User: The target is an AbrB/MazE/SpoVT family DNA-binding domain-containing protein: MIGPIGITLRQAEDHFDFIMDLTESQHVCWKIVRPDGKSAMMVPVNEIPPVADEIQQQAEEFRKKFLEENAT

The starting design is an 82-residue minibinder: SMRAVRDELLSLASKLGFVSEFRFEPANPSGSILRGSLDFARRDSKGRFLDARFVAEGKSEAEVTDLLELIVAILRKYVARQ

Structure prediction before any mutation:
Amino acid sequence: MIGPIGITLRQAEDHFDFIMDLTESQHVCWKIVRPDGKSAMMVPVNEIPPVADEIQQQAEEFRKKFLEENAT
Amino acid sequence: SMRAVRDELLSLASKLGFVSEFRFEPANPSGSILRGSLDFARRDSKGRFLDARFVAEGKSEAEVTDLLELIVAILRKYVARQ
């Protein structure tokens, strides 16, 4: 289980396909945060099987870029 | 309202081709924390399976409803892109 990774509402809207793929394939947990600090989560279900290394590499690249953007 | 948010979440999930289930229930034994969740999965020719779950928790129905609106916003945008 990886996460939770904090994202904004806009990021969840813009990258939903990618976020869904990672949740299903890599068991990544996401925390969708509002400016007031409240959040909702997107979490994996235990029946989702793990997936190929290519998707994992994309997830790591996305995470790096995402963390850089969250610094602002 | 919770009913309106639930109905819209189920409708949006259906438009995206997911089978979905909504729950609103106490998150702890005392009921001081409430949880709204949307489980959704793709249907395939062999049956159904569960892919992921959105979860919102809060101290009141109003707070949980407000957080579930984040999920509504996400799904509305995704549907519009289809």

Where do they meet?

Expert: Every structure and outcome here is computed, and none is measured. Binder strand 3 pairs through backbone hydrogen bonds with target Met41 and Val43. Binder helix 2 lies across a hydrophobic patch formed by the target's Leu9, Ala12, Phe16 and Ile32, bordered by its charged Glu13, Asp14, Asp17, Arg34 and Lys38. Each candidate is made from the best design so far, the baseline, and compared with it.

User: What does the binder do with Arg42His/Glu63Tyr?

Expert: Arg42, on strand 2, has no steady partner, while Glu63, on helix 2, forms a salt bridge with target Lys38. The pair is strongly disfavored by the calculation, and no reliable pose emerges. Losing the bridge may matter, but the two effects cannot be separated.

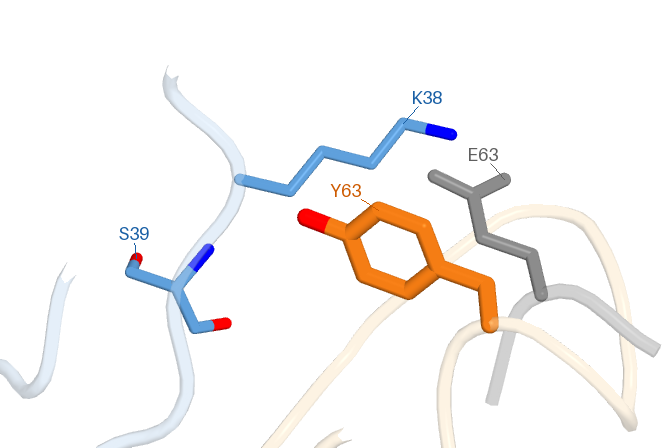
Glu63Tyr is laid onto the baseline pose near target Lys38 and Ser39, with the old side chain gray, the new one orange and target residues blue. Only one of the repeated predictions is pictured each time, with dashes for its possible hydrogen bonds; the text counts only contacts that most of the models share.

User: What about Tyr78Gln?

Expert: Tyr78, on helix 2, rests against target Phe16 and Asp17 and hydrogen-bonds to the latter. The substitution is predicted to stabilize the complex greatly and enters the baseline. Gln78 still touches target Phe16 but bonds to the backbone of target Glu13. A slimmer, flexible amide probably suits this border between hydrophobic and polar surface.

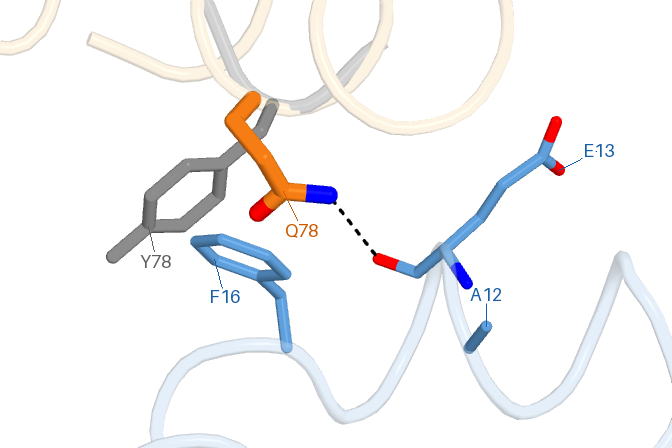
Tyr78Gln appears beside target Ala12, Glu13 and Phe16, with the old binder laid onto the new pose.

User: And Leu50Ala?

Expert: Leu50, on strand 3, leans on target Glu24. Predicted stability is about the same, so the baseline stays. Ala50 touches target Val45 instead, and binder Arg42 gains a salt bridge to target Asp21, which may offset the lost packing.

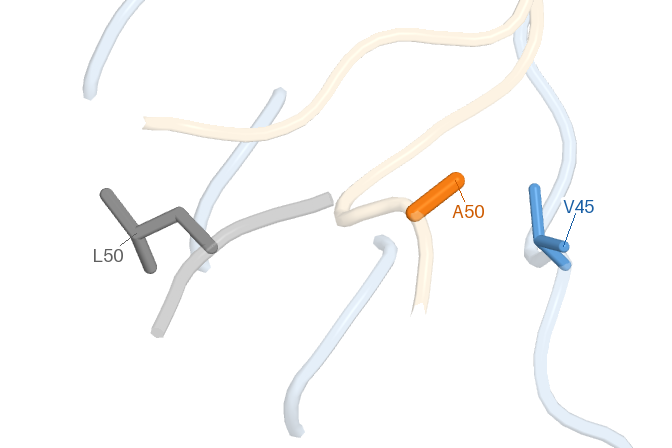
Leu50Ala is shown near target Val45, with the old binder laid onto the new pose.

User: How does Gln78Phe fare?

Expert: Gln78 contacts the target's Glu13 backbone and Phe16. The calculation strongly disfavors this candidate. Phenylalanine lies against target Phe16 and Asp17, as tyrosine does, and its side chain cannot hydrogen-bond. Both rings do poorly, suggesting that aromatic packing is no substitute for the bond to the backbone.

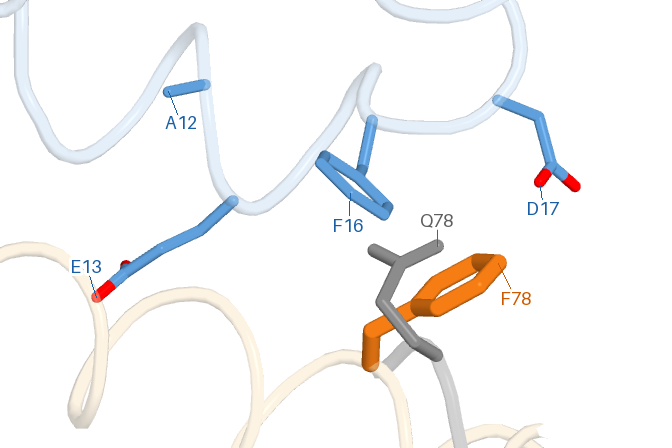
Gln78Phe is shown with target Ala12, Glu13, Phe16 and Asp17.

User: What happens with Leu70Trp?

Expert: Leu70, on helix 2, sits among target Leu9, Arg34 and Ser39. Tryptophan is predicted to destabilize the complex. It touches target Leu9 and the stretch from Ile32 to Pro35, but binder Ala73 loses target Leu9 and binder Ile74 loses target Ile32. The large ring seems to gain contacts at its neighbors' expense.

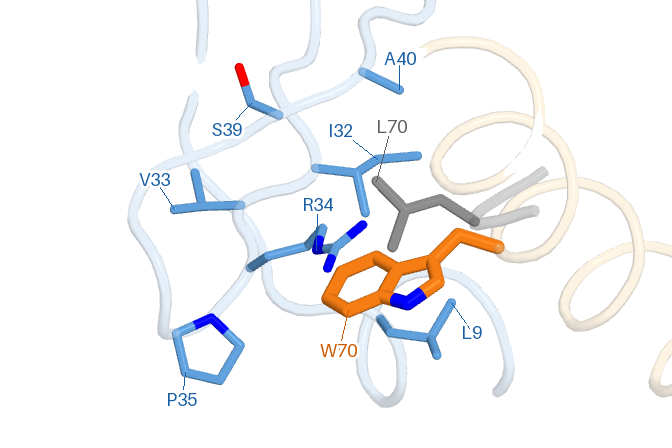
Leu70Trp is shown among target Leu9, Ile32, Arg34 and Pro35.

User: And Ala56Gln?

Expert: Ala56, on strand 3, only grazes target Ala40. This substitution is heavily disfavored by the calculation. Glutamine presses on that alanine, while binder helix 2 loses contacts with target Ser39 and Leu9. There may be too little room for a longer side chain.

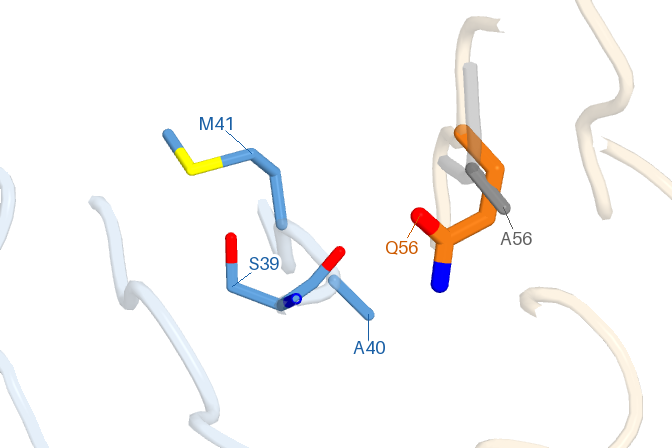
Ala56Gln is drawn with target Ser39, Ala40 and Met41.

User: What does Arg42Leu/Leu70Tyr do?

Expert: In this baseline, Arg42 forms a salt bridge with target Asp17, and Leu70 touches target Leu9, Arg34 and Ser39. A large destabilization is predicted. Leu42 has no lasting contact, and Tyr70 trades target Ser39 for Ile32. Lost charge pairing and added bulk could both contribute.

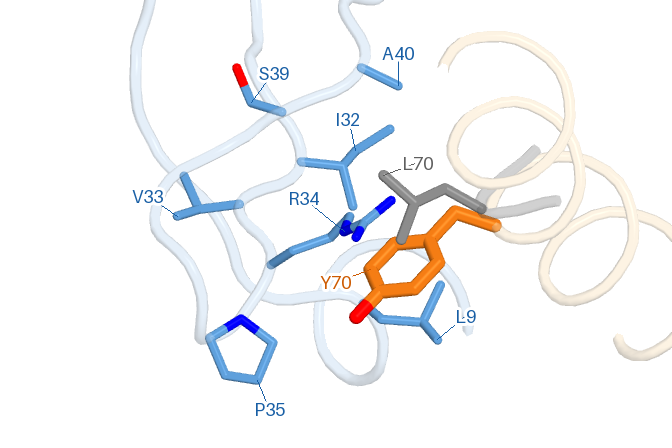
Leu70Tyr is drawn with target Leu9, Ile32, Arg34 and Ser39.

User: How about Asp39Leu/Arg53Phe?

Expert: Asp39, on strand 2, has no regular target partner, while Arg53, on strand 3, touches target Val43 and pairs with its backbone. The calculation disfavors the combination. Phe53 keeps both interactions, and Leu39 reaches target Phe62 and Phe66, so the contacts do not explain the result.

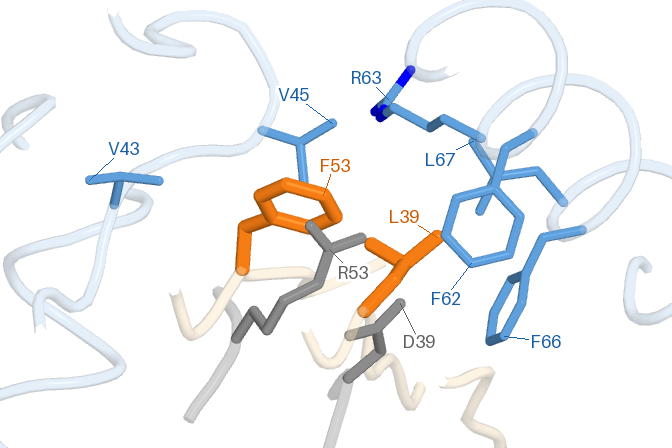
Asp39Leu/Arg53Phe appears with target Val43, Val45, Phe62 and Phe66.

User: And Phe49Val?

Expert: Phe49, on strand 3, just brushes target Glu24. The calculation shows no real preference, and phenylalanine stays. Valine makes equally little contact, so this position probably contributes little to the interface.

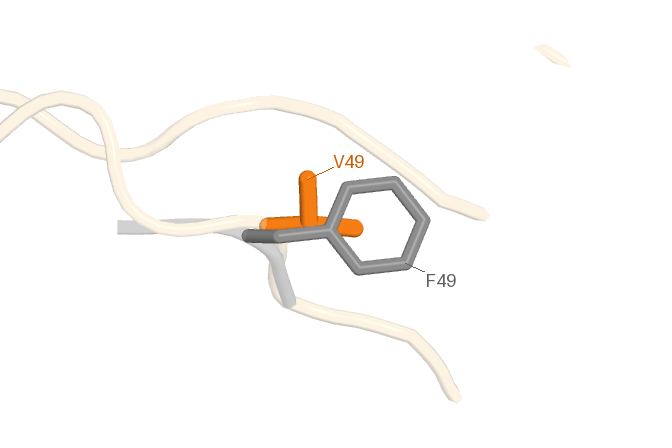
Phe49Val is shown with the old binder laid onto the new pose and no target residue close enough to draw.

User: What about Phe54Met?

Expert: Phe54, on strand 3, nestles against target Phe16, Ile32 and Met42. Predicted stability hardly changes, leaving the baseline in place. Methionine keeps only target Met42, while binder Ala52 picks up target Met20. The hydrophobic surface may adjust around a flexible, nonpolar replacement.

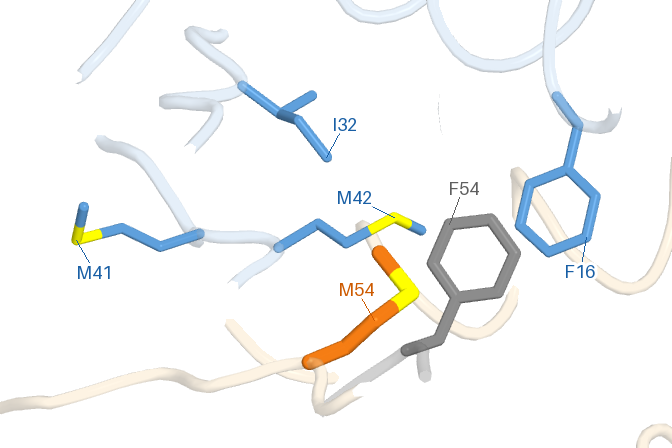
Phe54Met is shown among target Phe16, Ile32, Met41 and Met42.

User: How does Arg23Phe/Gln78Phe compare?

Expert: Arg23, on strand 1, makes no steady target contact, and Gln78 engages the target's Glu13 backbone and Phe16. Together the substitutions are predicted to destabilize the complex greatly. Phe23 finds no partner, and Phe78 meets target Phe16 and Asp17 without the hydrogen bond. Gln78Phe alone fares similarly, so it could account for the loss.

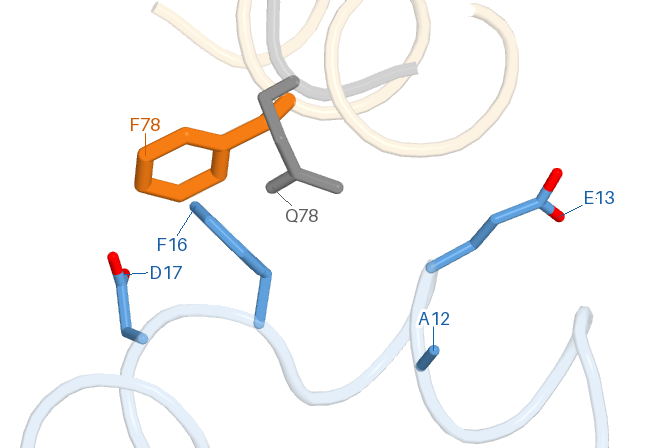
Gln78Phe, from the double substitution, is drawn with target Glu13, Phe16 and Asp17.

User: And Leu50Ala/Leu75Ile?

Expert: Leu50 touches target Glu24, and Leu75, on helix 2, touches target Phe16. The candidate is neither favored nor disfavored by the calculation and is not carried forward. The pose shifts, and neither new residue keeps a steady contact, suggesting that these two leucine contacts are dispensable.

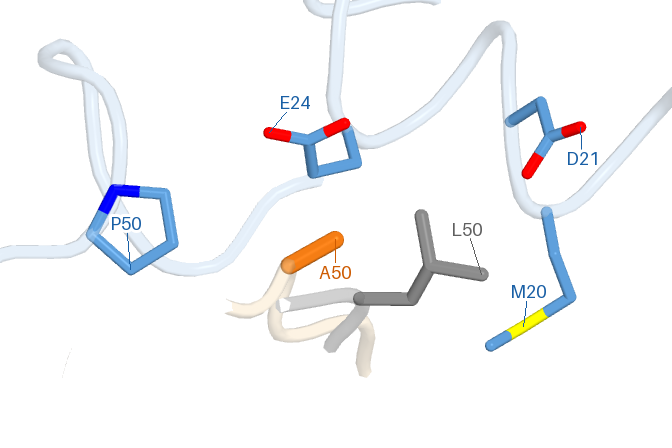
Leu50Ala is shown with target Met20, Asp21, Glu24 and Pro50.

User: What does Val55Met do?

Expert: Val55, on strand 3, pairs with the backbone of target Met41. Predicted stability holds level, so valine remains. Methionine preserves the pairing and adds contact with target Val43. The backbone bond, available to either residue, probably matters more than the extra packing.

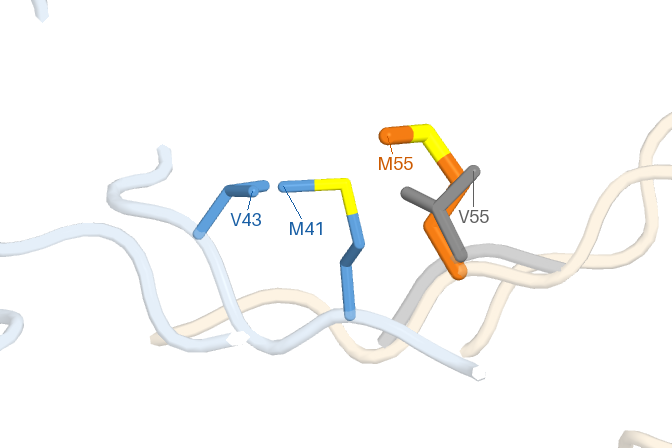
Val55Met appears beside target Met41 and Val43.

User: What about Leu70Tyr alone?

Expert: Leu70 again starts against target Leu9, Arg34 and Ser39. Tyrosine is disfavored by the calculation. It contacts target Leu9, Ile32 and Arg34 but, like tryptophan, apparently fits less well than leucine. The penalty is smaller than for Arg42Leu/Leu70Tyr, suggesting that binder Arg42 contributes, perhaps through its salt bridge.

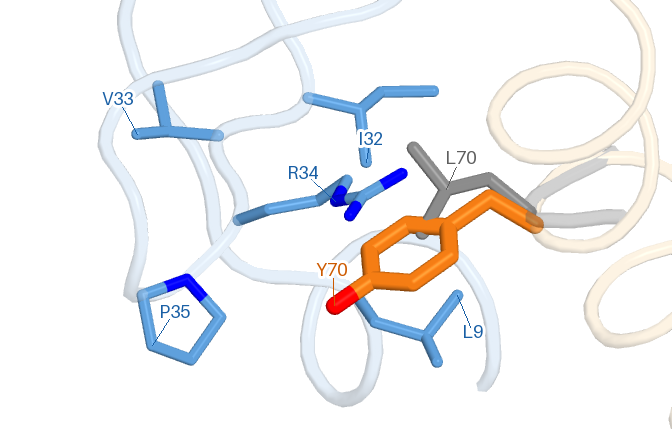
Leu70Tyr is shown near target Leu9, Ile32 and Arg34, with the old binder laid onto the new pose.

User: And Ile74His/Gln78Met?

Expert: Ile74, on helix 2, sits amid target Leu9, Ala12, Phe16 and Ile32, while Gln78 touches target Phe16 and bonds to the target's Glu13 backbone. The calculation strongly disfavors the pair and cannot place the binder with confidence. A polar ring in the hydrophobic patch, the missing amide, or both may be responsible.

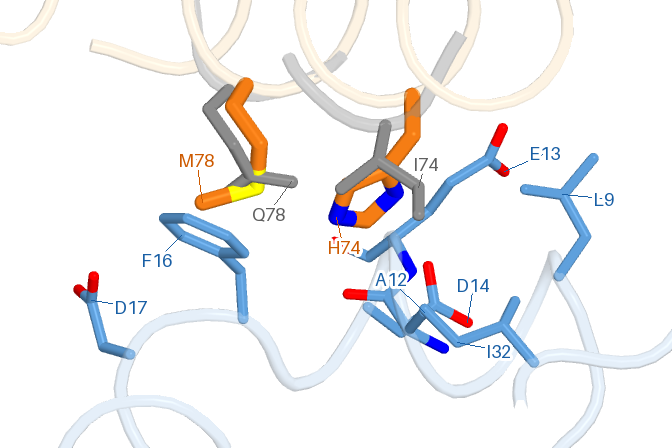
Ile74His/Gln78Met is laid onto the baseline pose near target Leu9, Glu13, Phe16 and Ile32.

User: How does Ile74Arg fare?

Expert: Ile74 covers the same patch around target Ala12 and Phe16. Arginine is predicted to destabilize the complex severely. There is no dependable pose to inspect, but burying a long, charged side chain among nonpolar residues is a likely cause.

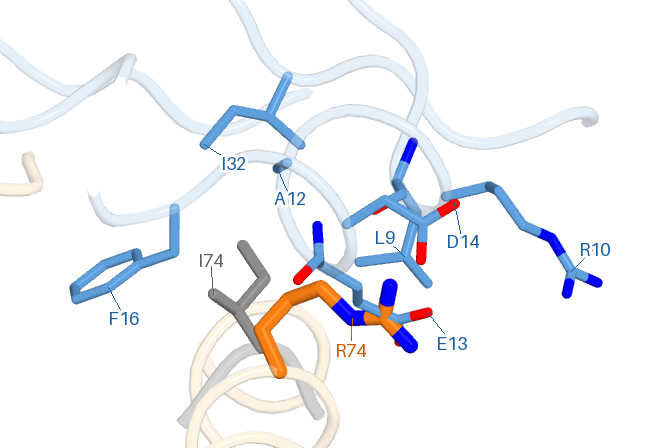
Ile74Arg is laid onto the baseline pose among target Leu9, Ala12, Phe16 and Ile32.

User: What happens with Asp51Ser?

Expert: Asp51, on strand 3, touches target Val45 and forms a salt bridge with target Arg63, and it lies near the like charge of target Glu24. Serine is favored by the calculation and joins the baseline. Its backbone and side chain both hydrogen-bond to target Glu24. Replacing repulsion with hydrogen bonds seems to outweigh the lost bridge.

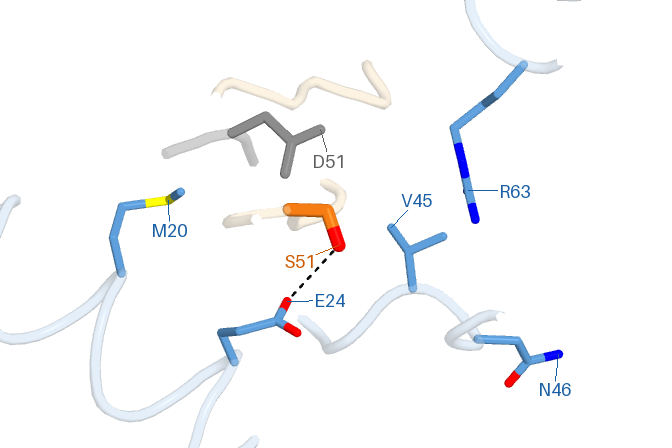
Asp51Ser is drawn with target Glu24, Val45 and Arg63.

User: And Ala73Ser?

Expert: Ala73, on helix 2, rests on target Leu9. Predicted stability is essentially unchanged, so the baseline stays. Serine hydrogen-bonds to target Glu13 instead, perhaps an even trade, since polar groups must give up water to bond with each other.

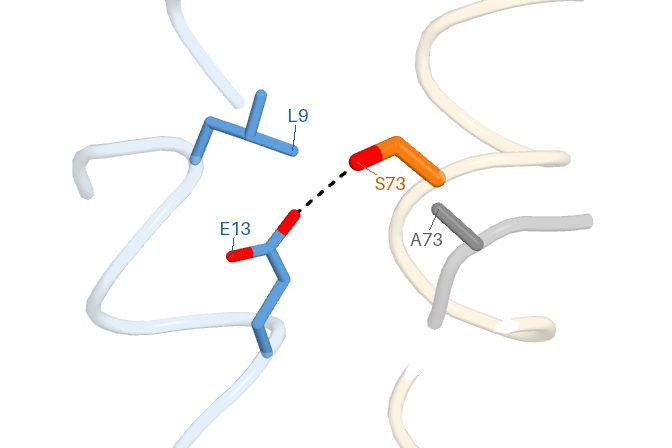
Ala73Ser appears beside target Leu9 and Glu13.

User: What about Ile71Phe/Ala73Ser?

Expert: Ile71, on helix 2, has no consistent target contact, and Ala73 touches target Leu9. This candidate is predicted to stabilize the complex and becomes the baseline. Phe71 reaches target Ala40 and Met41, while Ser73 again bonds to target Glu13. Since Ala73Ser alone is neutral, the gain points to the ring filling unused space, although Phe71 is seen only alongside Ser73.

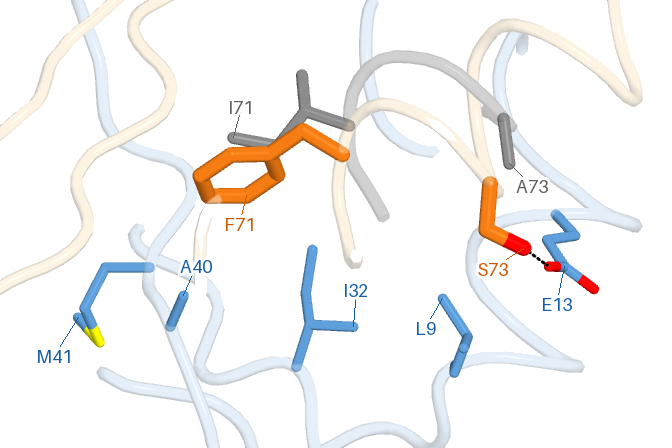
Ile71Phe/Ala73Ser is shown with target Leu9, Glu13, Ala40 and Met41.

User: Which design comes out best overall?

Expert: The one carrying Asp51Ser/Ile71Phe/Ala73Ser/Tyr78Gln, which the calculation strongly favors over the start and places in a confident pose.

Its sequence is: SMRAVRDELLSLASKLGFVSEFRFEPANPSGSILRGSLDFARRDSKGRFLSARFVAEGKSEAEVTDLLELFVSILRKQVARQ

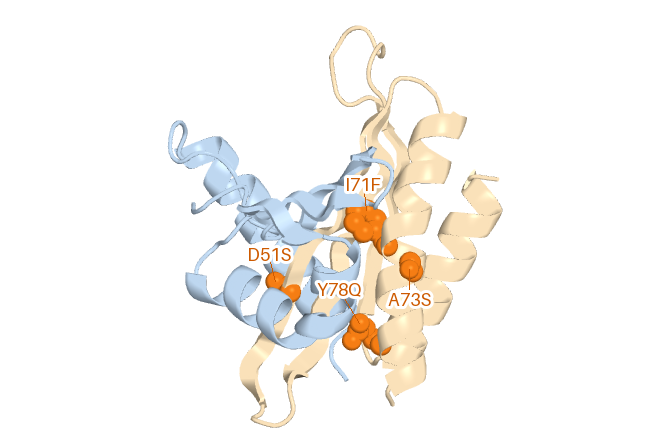
The whole complex shows the target in pale blue and the binder in pale orange, with side chains that differ from the start as orange spheres.

User: What does this target want from a binder?

Expert: The predictions favor a strand paired with the backbone of target Met41 and Val43, beside a helix covering the hydrophobic patch. On that binder helix they prefer branched aliphatic side chains at 70 and 74, phenylalanine at 71, and a glutamine at 78 that reaches the target's Glu13 backbone. Along the target's acidic edge, they favor a small, neutral hydrogen-bond donor at binder position 51 and probably a positive charge at 42.

Binder positions 49, 50, 54, 55, 73 and 75 tolerate the replacements tried. The predictions argue against aromatic rings at binder positions 70 and 78, a long side chain such as glutamine at 56, a charge at 74, and an acid facing target Glu24. Added bulk appears to help where it fills open space, but extra contacts alone do not ensure a more stable predicted complex.